Our target is a DUF2262 domain-containing protein from Bacteroidales, possibly just one domain of it: MNHIKKLAIALLGRKREYAIKGLGVFHSKVCDWWPNERCGWWCTLQLPSYSAETVIWLDGDTSAPLPRQILDLQVLLENWKSVNERVGSRLPDESRLAHKEEIYASWQNRFYPEEIKLSEKYNNSWEITFTTYDLDYSFSFIWKNNTIQNLILDH

We start from this 87-residue minibinder: MRRVKTFSALGFRVVVERRGAIEFDVKVYNEAGELVAEKGPRPEPGEDYILAEVEDENGEEVAVVAVDVKVRFALVVSEDATRAFDL

Predicted starting complex, target first:
């Protein structure tokens, strides 16, 4: 009898949900194994023009994501076209300098935003990661004040 | 970005590689360095966790490594002990 498996499932804790009009349902978990000083909240969204979902992380408490971060996320998503424009202006040069042009030249057709989360290092900024649909290649950057900082190409 | 987390618990060395937003490869090694369980990269349909089950020579379950792919933490569970790790 696989009692250890059943115990492990029970110990994973219970889900919490928080619905945000216009964005969807954010999820979190409460479990005894993790300090409750902060809670991560996440949702998945499929942004226009992509065929895979984006995972979005917000900070919060045991009840809800932080209201300020919800508002900041809405602003980011409303301005997503600007993100694409800045990536398009920066990525070709970075990929050429890194000798990876064949990987990144058609990024708009090959990459999707896999993850968006608040930056731990920079106030009022996002860490955004794009990856290929086969998950083989990625790039990431800090989005702050409508600019790209710390652009990293990863394989 | 891909991230690899390695930790030891309850006599096992566990390697967890995040391959995507909810995709995790889980490998479990014994003290001799042998791979004794492996699972991933995706949870079963309808589940938000990955379970790598460790069996002894007789096929009896002796430990489970559980990864929650959304909250991103791991548990190493045996009959009488549990350890938890951030991913």
């Amino acid at each position: 009898m696989n009692h250890i498996k059943k115990l492990a499932i029970a110990l994973l804790g219970r889900k919490r949900e928080y619905a945000i009009k216009g964005l969807g349902v954010f999820h979190s978990k409460v479990c005894d194994w993790w300090p409750n000083e902060r809670c991560g909240w996440w949702c998945t969204l499929q942004l226009p023009s992509y065929s895979a979902e984006t995972v979005i992380w917000l900070d919060g408490d045991t009840s809800a994501p932080l209201p300020r971060q919800i508002l900041d996320l809405q602003v980011l998503l409303e301005n997503w076209k600007s993100v694409n424009e800045r990536v398009g202006s920066r990525l070709p040069d970075e990929s050429r300098l890194a000798h990876k042009e064949e990987i990144y030249a058609s990024w708009q057709n090959r990459f999707y935003p896999e993850e968006i989360k608040l930056s731990e290092k920079y106030n009022n900024s996002w860490e955004i990661t794009f990856t290929t649909y086969d998950l083989d290649y990625s790039f990431s950057f800090i989005w702050k004040n409508n600019t790209i900082q710390n652009l990293i190409l990863d394989h | 970005m891909r991230r690899v987390k390695t930790f030891s618990a309850l006599g096992f060395r566990v390697v967890v590689e995040r391959r995507g937003a909810i995709e995790f490869d889980v490998k479990v090694y014994n003290e001799a360095g042998e791979l004794v369980a492996e699972k991933g990269p995706r949870p079963e349909p309808g589940e938000d966790y990955i379970l790598a089950e460790v069996e002894d020579e007789n096929g009896e379950e002796v430990a489970v490594v559980a990864v929650d792919v959304k909250v991103r933490f791991a548990l190493v569970v045996s009959e009488d002990a549990t350890r938890a790790f951030d991913l």

The site has two parts. A target helix presents I4, K5, A8, I9, L11 and L12. Neighboring strands and loops offer the tryptophans W33, W34, W42 and W57, along with charged K15, K29 and E115. All structures and binding effects here are computed, and none has been tested experimentally. Each candidate is compared with the parent sequence, the best design so far.

## Candidate 1

We begin with D48V, D68I and K70V. Binder D48 and D68 form salt bridges with target K15 and K29, respectively, while K70 rests against target W42. Predicted affinity falls. The model cannot place this binder reliably, so we have no new contacts to read. Replacing both acids with hydrocarbon plausibly leaves the target's lysines without partners.

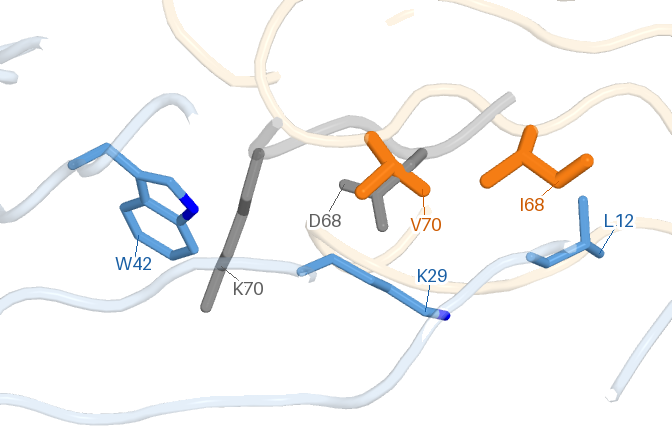
D68I and K70V near target L12, K29 and W42, with old side chains gray, new ones orange and target residues blue. The close-ups each come from a single predicted structure, whose polar contacts are dashed; the text goes by what most predictions agree on, which may be fewer bonds.

## Candidate 2

Next come E23D, Y49L and D68E. Binder E23 grazes target L135, Y49 lies on helix residues I9 and L12, and D68 pairs with K29. The combination is computed to be unfavorable, and its placement is uncertain. Glutamate preserves the charge at 68, so perhaps reach matters there, or perhaps leucine covers the helix less well than tyrosine.

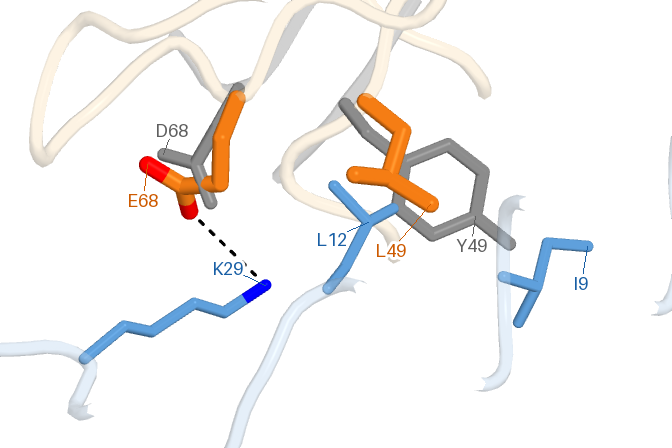
Y49L and D68E with target I9, L12 and K29.

## Candidate 3

R18D, E53K and D68S alter strand residues that form salt bridges with target E115, K5 and K29, respectively. This candidate is predicted to bind more weakly. No dependable pose emerges, but the chemistry suggests why: the reversals at 18 and 53 would confront the target with like charges, and serine is neutral.

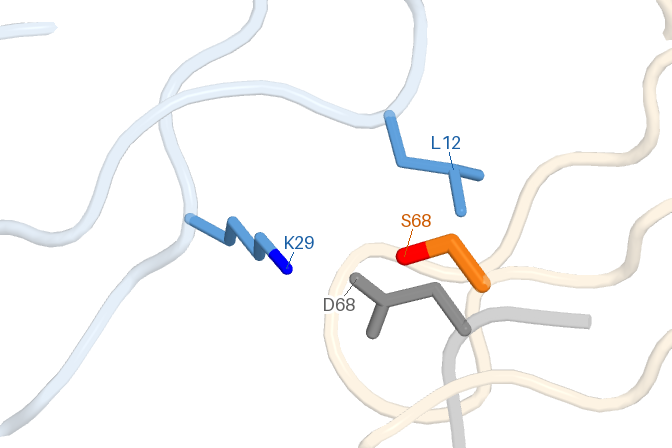
D68S with target L12 and K29.

## Candidate 4

Now take D48E, E61Y and R72V. Binder D48 pairs with target K15, and E61 hydrogen-bonds to the backbone of target I4 and K5. R72 lies on target W57 and pairs with E115. The swaps are predicted to destabilize the complex greatly, leaving its geometry unresolved. An acid suits the exposed backbone amides at the start of a helix, a role tyrosine probably fills poorly, and valine cannot replace arginine's charge.

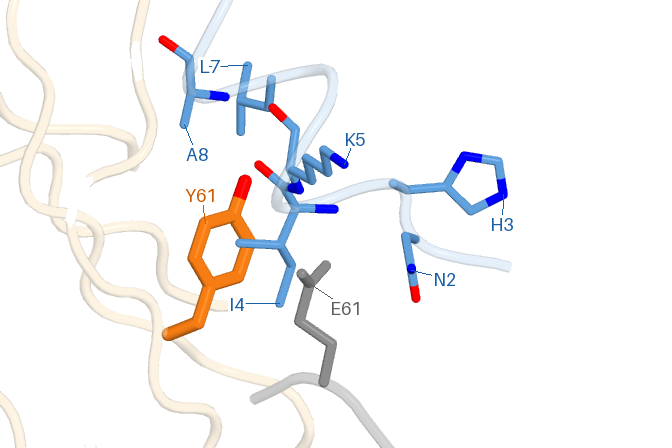
E61Y laid onto the parent's pose, with target residues including H3, I4, K5 and A8.

## Candidate 5

Here we have D68W, R72V and S78R. Binder D68 engages target K29, R72 engages W57 and E115, and loop residue S78 only brushes I4 and L7. The candidate is inferior by the score. Without a trustworthy pose, we can only infer that added bulk fails to repay the lost charge pairs.

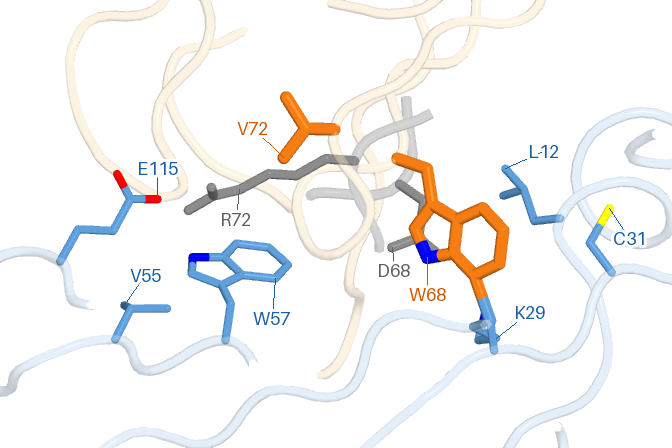
D68W and R72V with target residues including K29, W57 and E115.

## Candidate 6

Consider E23M, V71M and V77R. Binder E23 skims target L135, loop residue V71 touches K29, and V77 sits against I4, L7, A8 and L11 on the helix. Predicted affinity rises, and all three swaps enter the parent sequence.

M23 now packs against target L135, and M71 spreads across S28, K29 and G40. R77 keeps only I4 and L7, while binder L75 picks up A8. Flexible, nonpolar methionine may fit these surfaces better, enough to offset R72 now lying near the like charge of target K117. No swap is tested alone, so the credit is shared.

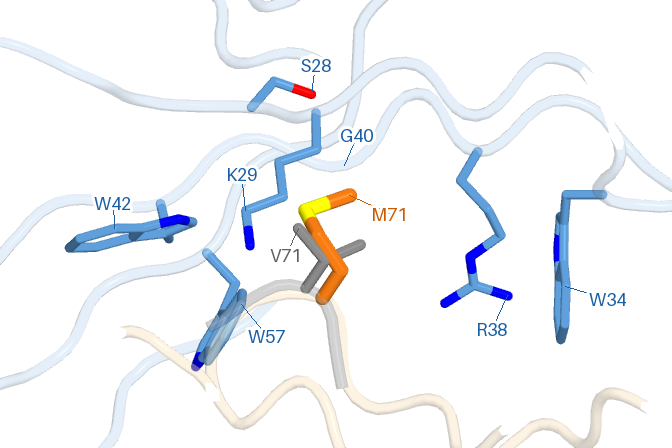
V71M with target residues including S28, K29, G40 and W42.

## Candidate 7

We turn to E53D, F73M and A84L. Binder E53 pairs with target K5, F73 touches L12 and W34, and A84, on the last strand, meets W33 and W34. This set is computed to be unfavorable. D53 keeps the salt bridge, but M73 loses L12 and L84 finds no lasting contact. Binder R72 also leaves target W57. Poorer hydrophobic packing is a likely cause.

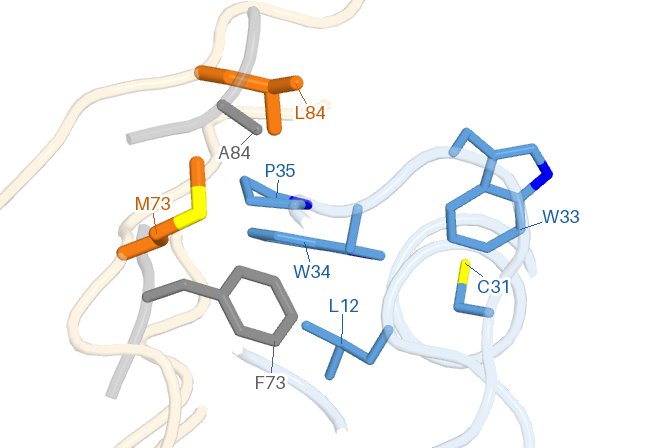
F73M and A84L with target residues including L12, W33 and W34.

## Candidate 8

The swaps are R2L, L51Y and K70R. Binder R2 lightly touches the region around target L135 and D154, L51 rests on K5 and I9, and K70 on W42. Predicted affinity drops. L2 makes no steady contact, and Y51 and R70 simply keep the old partners. Binder D48 gains a salt bridge to target K29, but V64 loses A8 and L75 loses L12. The larger ring at 51 may disturb the fit along the helix.

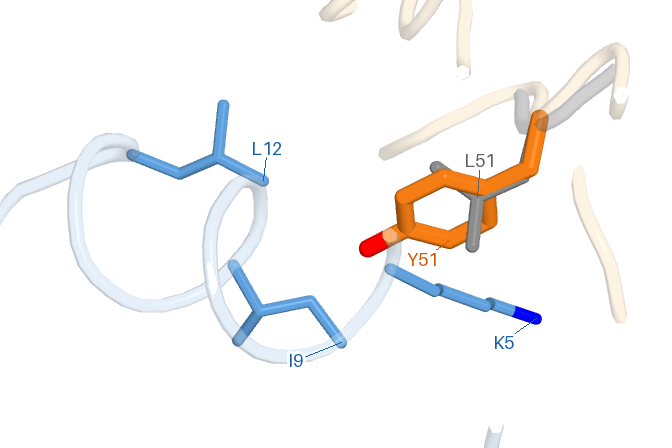
L51Y with target K5, I9 and L12.

## Candidate 9

Now look at K70Y, E79D and A84V. Binder K70 reaches from its loop to target W42, E79 grazes H3, I4 and L7, and A84 touches W33 and W34. The candidate is predicted to bind much more tightly and becomes the parent sequence.

Y70 packs on target W42 and V55 and makes a backbone hydrogen bond with W57. D79 stays peripheral, and V84 retains W33. An aromatic ring suits this tryptophan-rich patch, making Y70 the most appealing explanation, though the other swaps may contribute.

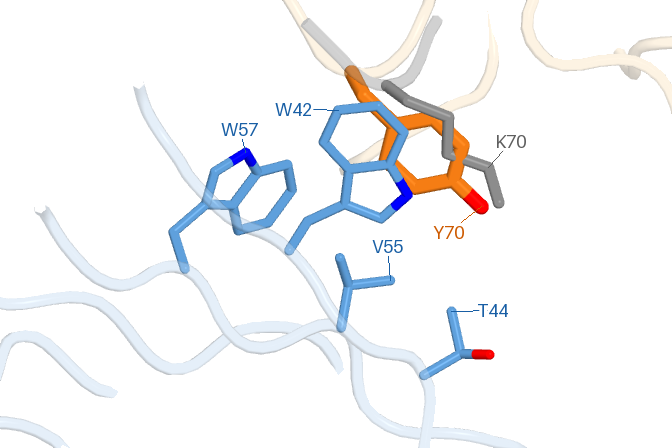
K70Y with target W42, T44, V55 and W57.

## Candidate 10

G20Y, I22F and D48Y all introduce rings. Binder G20 hardly meets target E114, I22 lies on V55, and D48 touches K15 and K29, with a salt bridge to K15. Predicted affinity falls sharply. Yet contacts multiply: Y20 hydrogen-bonds to the target backbone around L135, F22 keeps V55, and Y48 touches L12, K15, K29 and W42. The K15 salt bridge is gone, however, and binder Y70 loses V55. The extra packing apparently does not compensate.

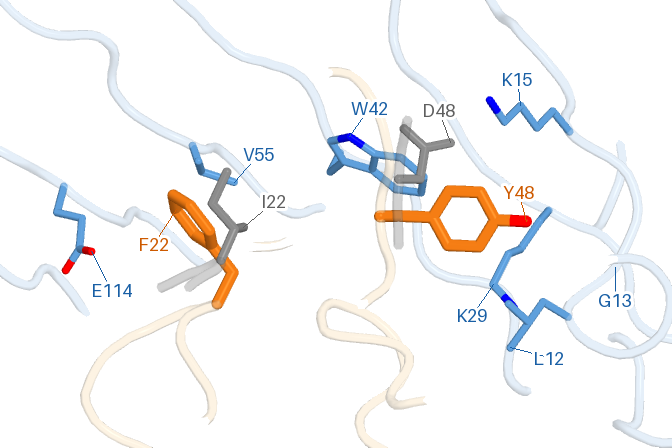
D48Y and I22F with target residues including L12, K15, K29, W42 and V55.

## Candidate 11

Next are A21R, E53L and D68N. Binder loop residue A21 nestles against target E114 and E115, with a backbone hydrogen bond to E114. E53 and D68 pair with target K5 and K29. The changes are predicted to destabilize the complex severely.

R21 lies on target W57 and pairs with E115, but binder R18 and R72 both lose that glutamate, suggesting competition for it. L53 and N68 have no steady partners, and D48 loses its bridge to target K15. The new salt bridge seems a poor trade.

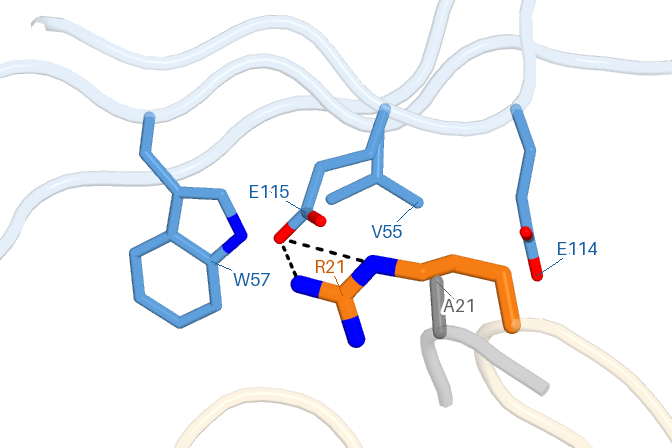
A21R with target V55, W57, E114 and E115.

## Candidate 12

We move to M1H, Y49L and D68Y. Binder M1 touches target D154, Y49 covers I9 and L12, and D68 pairs with K29. This candidate is far inferior by the score. The binder shifts: H1 keeps target D154, L49 only grazes L11, and Y68 packs on K29 and W33 while hydrogen-bonding to the L11 backbone. Binder L51 leaves the helix, and D48 loses its bridge to target K15. The old residues at 49 and 68 probably help hold the alignment.

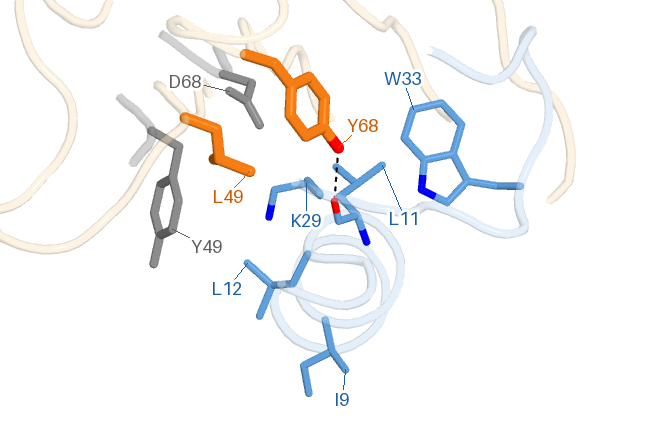
D68Y and Y49L with target I9, L11, L12, K29 and W33.

## Candidate 13

R3K, T6I and F24Y affect a binder loop and two strands, at positions without steady target contacts. The result is computed to be favorable, and these swaps join the parent sequence. The new residues make no steady contacts either, so the interface does not explain the gain. An effect on the binder's own fold is possible.

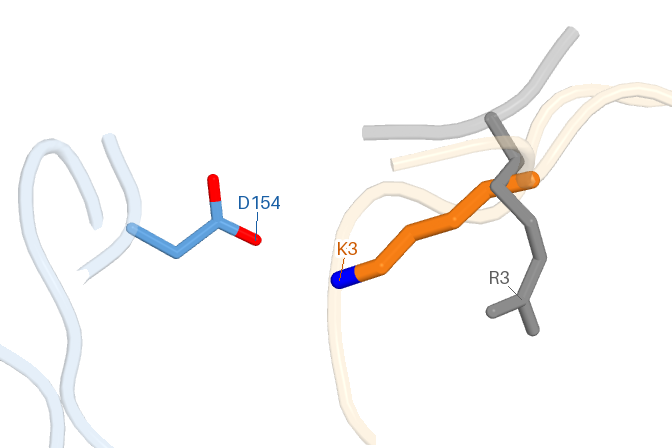
R3K with target D154.

## Candidate 14

Take K3G, D48Y and V62L. Binder K3 has no steady partner, D48 pairs with target K15 and touches K29, and V62 brushes I4. The candidate is predicted to bind far more weakly.

G3 and L62 add no contacts. Y48 packs on target L12, K15 and K29 and hydrogen-bonds to the G13 backbone, but cannot form the salt bridge. Binder Y70 loses its hydrogen bond to target W57, E61 its bond to K5, and R72 its packing on W57. The ring at 48 may cost both charge pairing and fit.

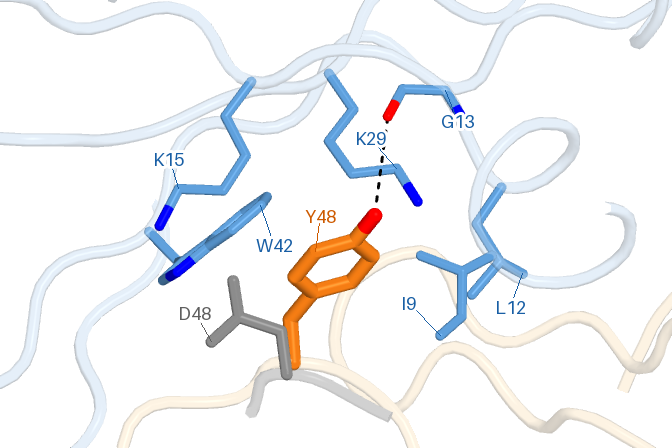
D48Y with target residues including L12, G13, K15 and K29.

## Candidate 15

R42K, D68E and R72K all preserve charge. Binder R42 skims target L135, D68 pairs with K29, and R72 lies on W57 and pairs with E115, close to K117. Predicted affinity falls steeply, and the model settles on no reliable pose. Shape probably matters alongside charge: glutamate is longer than aspartate, and lysine lacks arginine's flat head for lying against tryptophan.

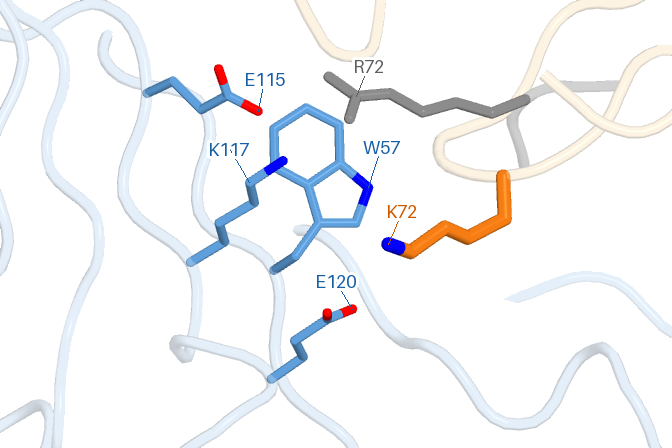
R72K laid onto the parent's pose, with target W57, E115, K117 and E120.

## What this target wants

The best design overall is candidate 13: MRKVKIFSALGFRVVVERRGAIMYDVKVYNEAGELVAEKGPRPEPGEDYILAEVEDENGEEVAVVAVDVYMRFALVRSDDATRVFDL

It carries R3K, T6I, E23M, F24Y, K70Y, V71M, V77R, E79D and A84V. It is predicted to bind much more tightly than the starting design, with a confidently modeled interface.

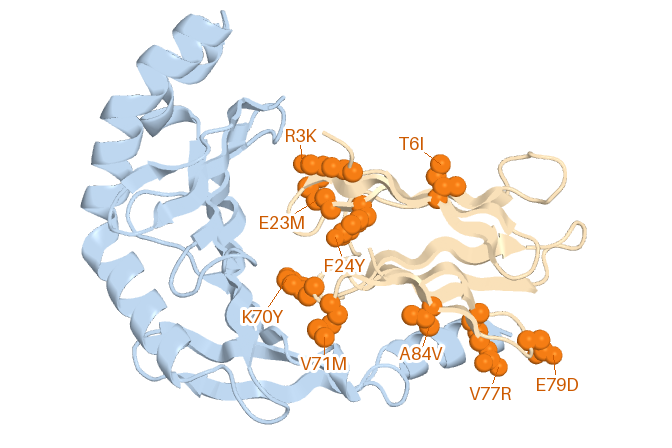
The whole final complex, with the target pale blue, the binder pale orange and side chains that differ from the start as orange spheres.

The predictions favor a hydrophobic face against the target helix, built from binder Y49, L51, V64, A66, F73 and L75, with acidic E61 at the helix's start. They favor tyrosine at binder 70 against target W42 and V55, methionines at 23 and 71, and small residues at 21 and 84.

Around that packing, they favor aspartates at binder 48 and 68 for target K15 and K29, and arginines at 18 and 72 for target E115. Every candidate that changes one of these positions fares worse, even when charge is preserved, although other swaps always come along. The models therefore argue against trading these salt bridges for bulk, crowding target E115 with another arginine, or shrinking binder Y49 and F73.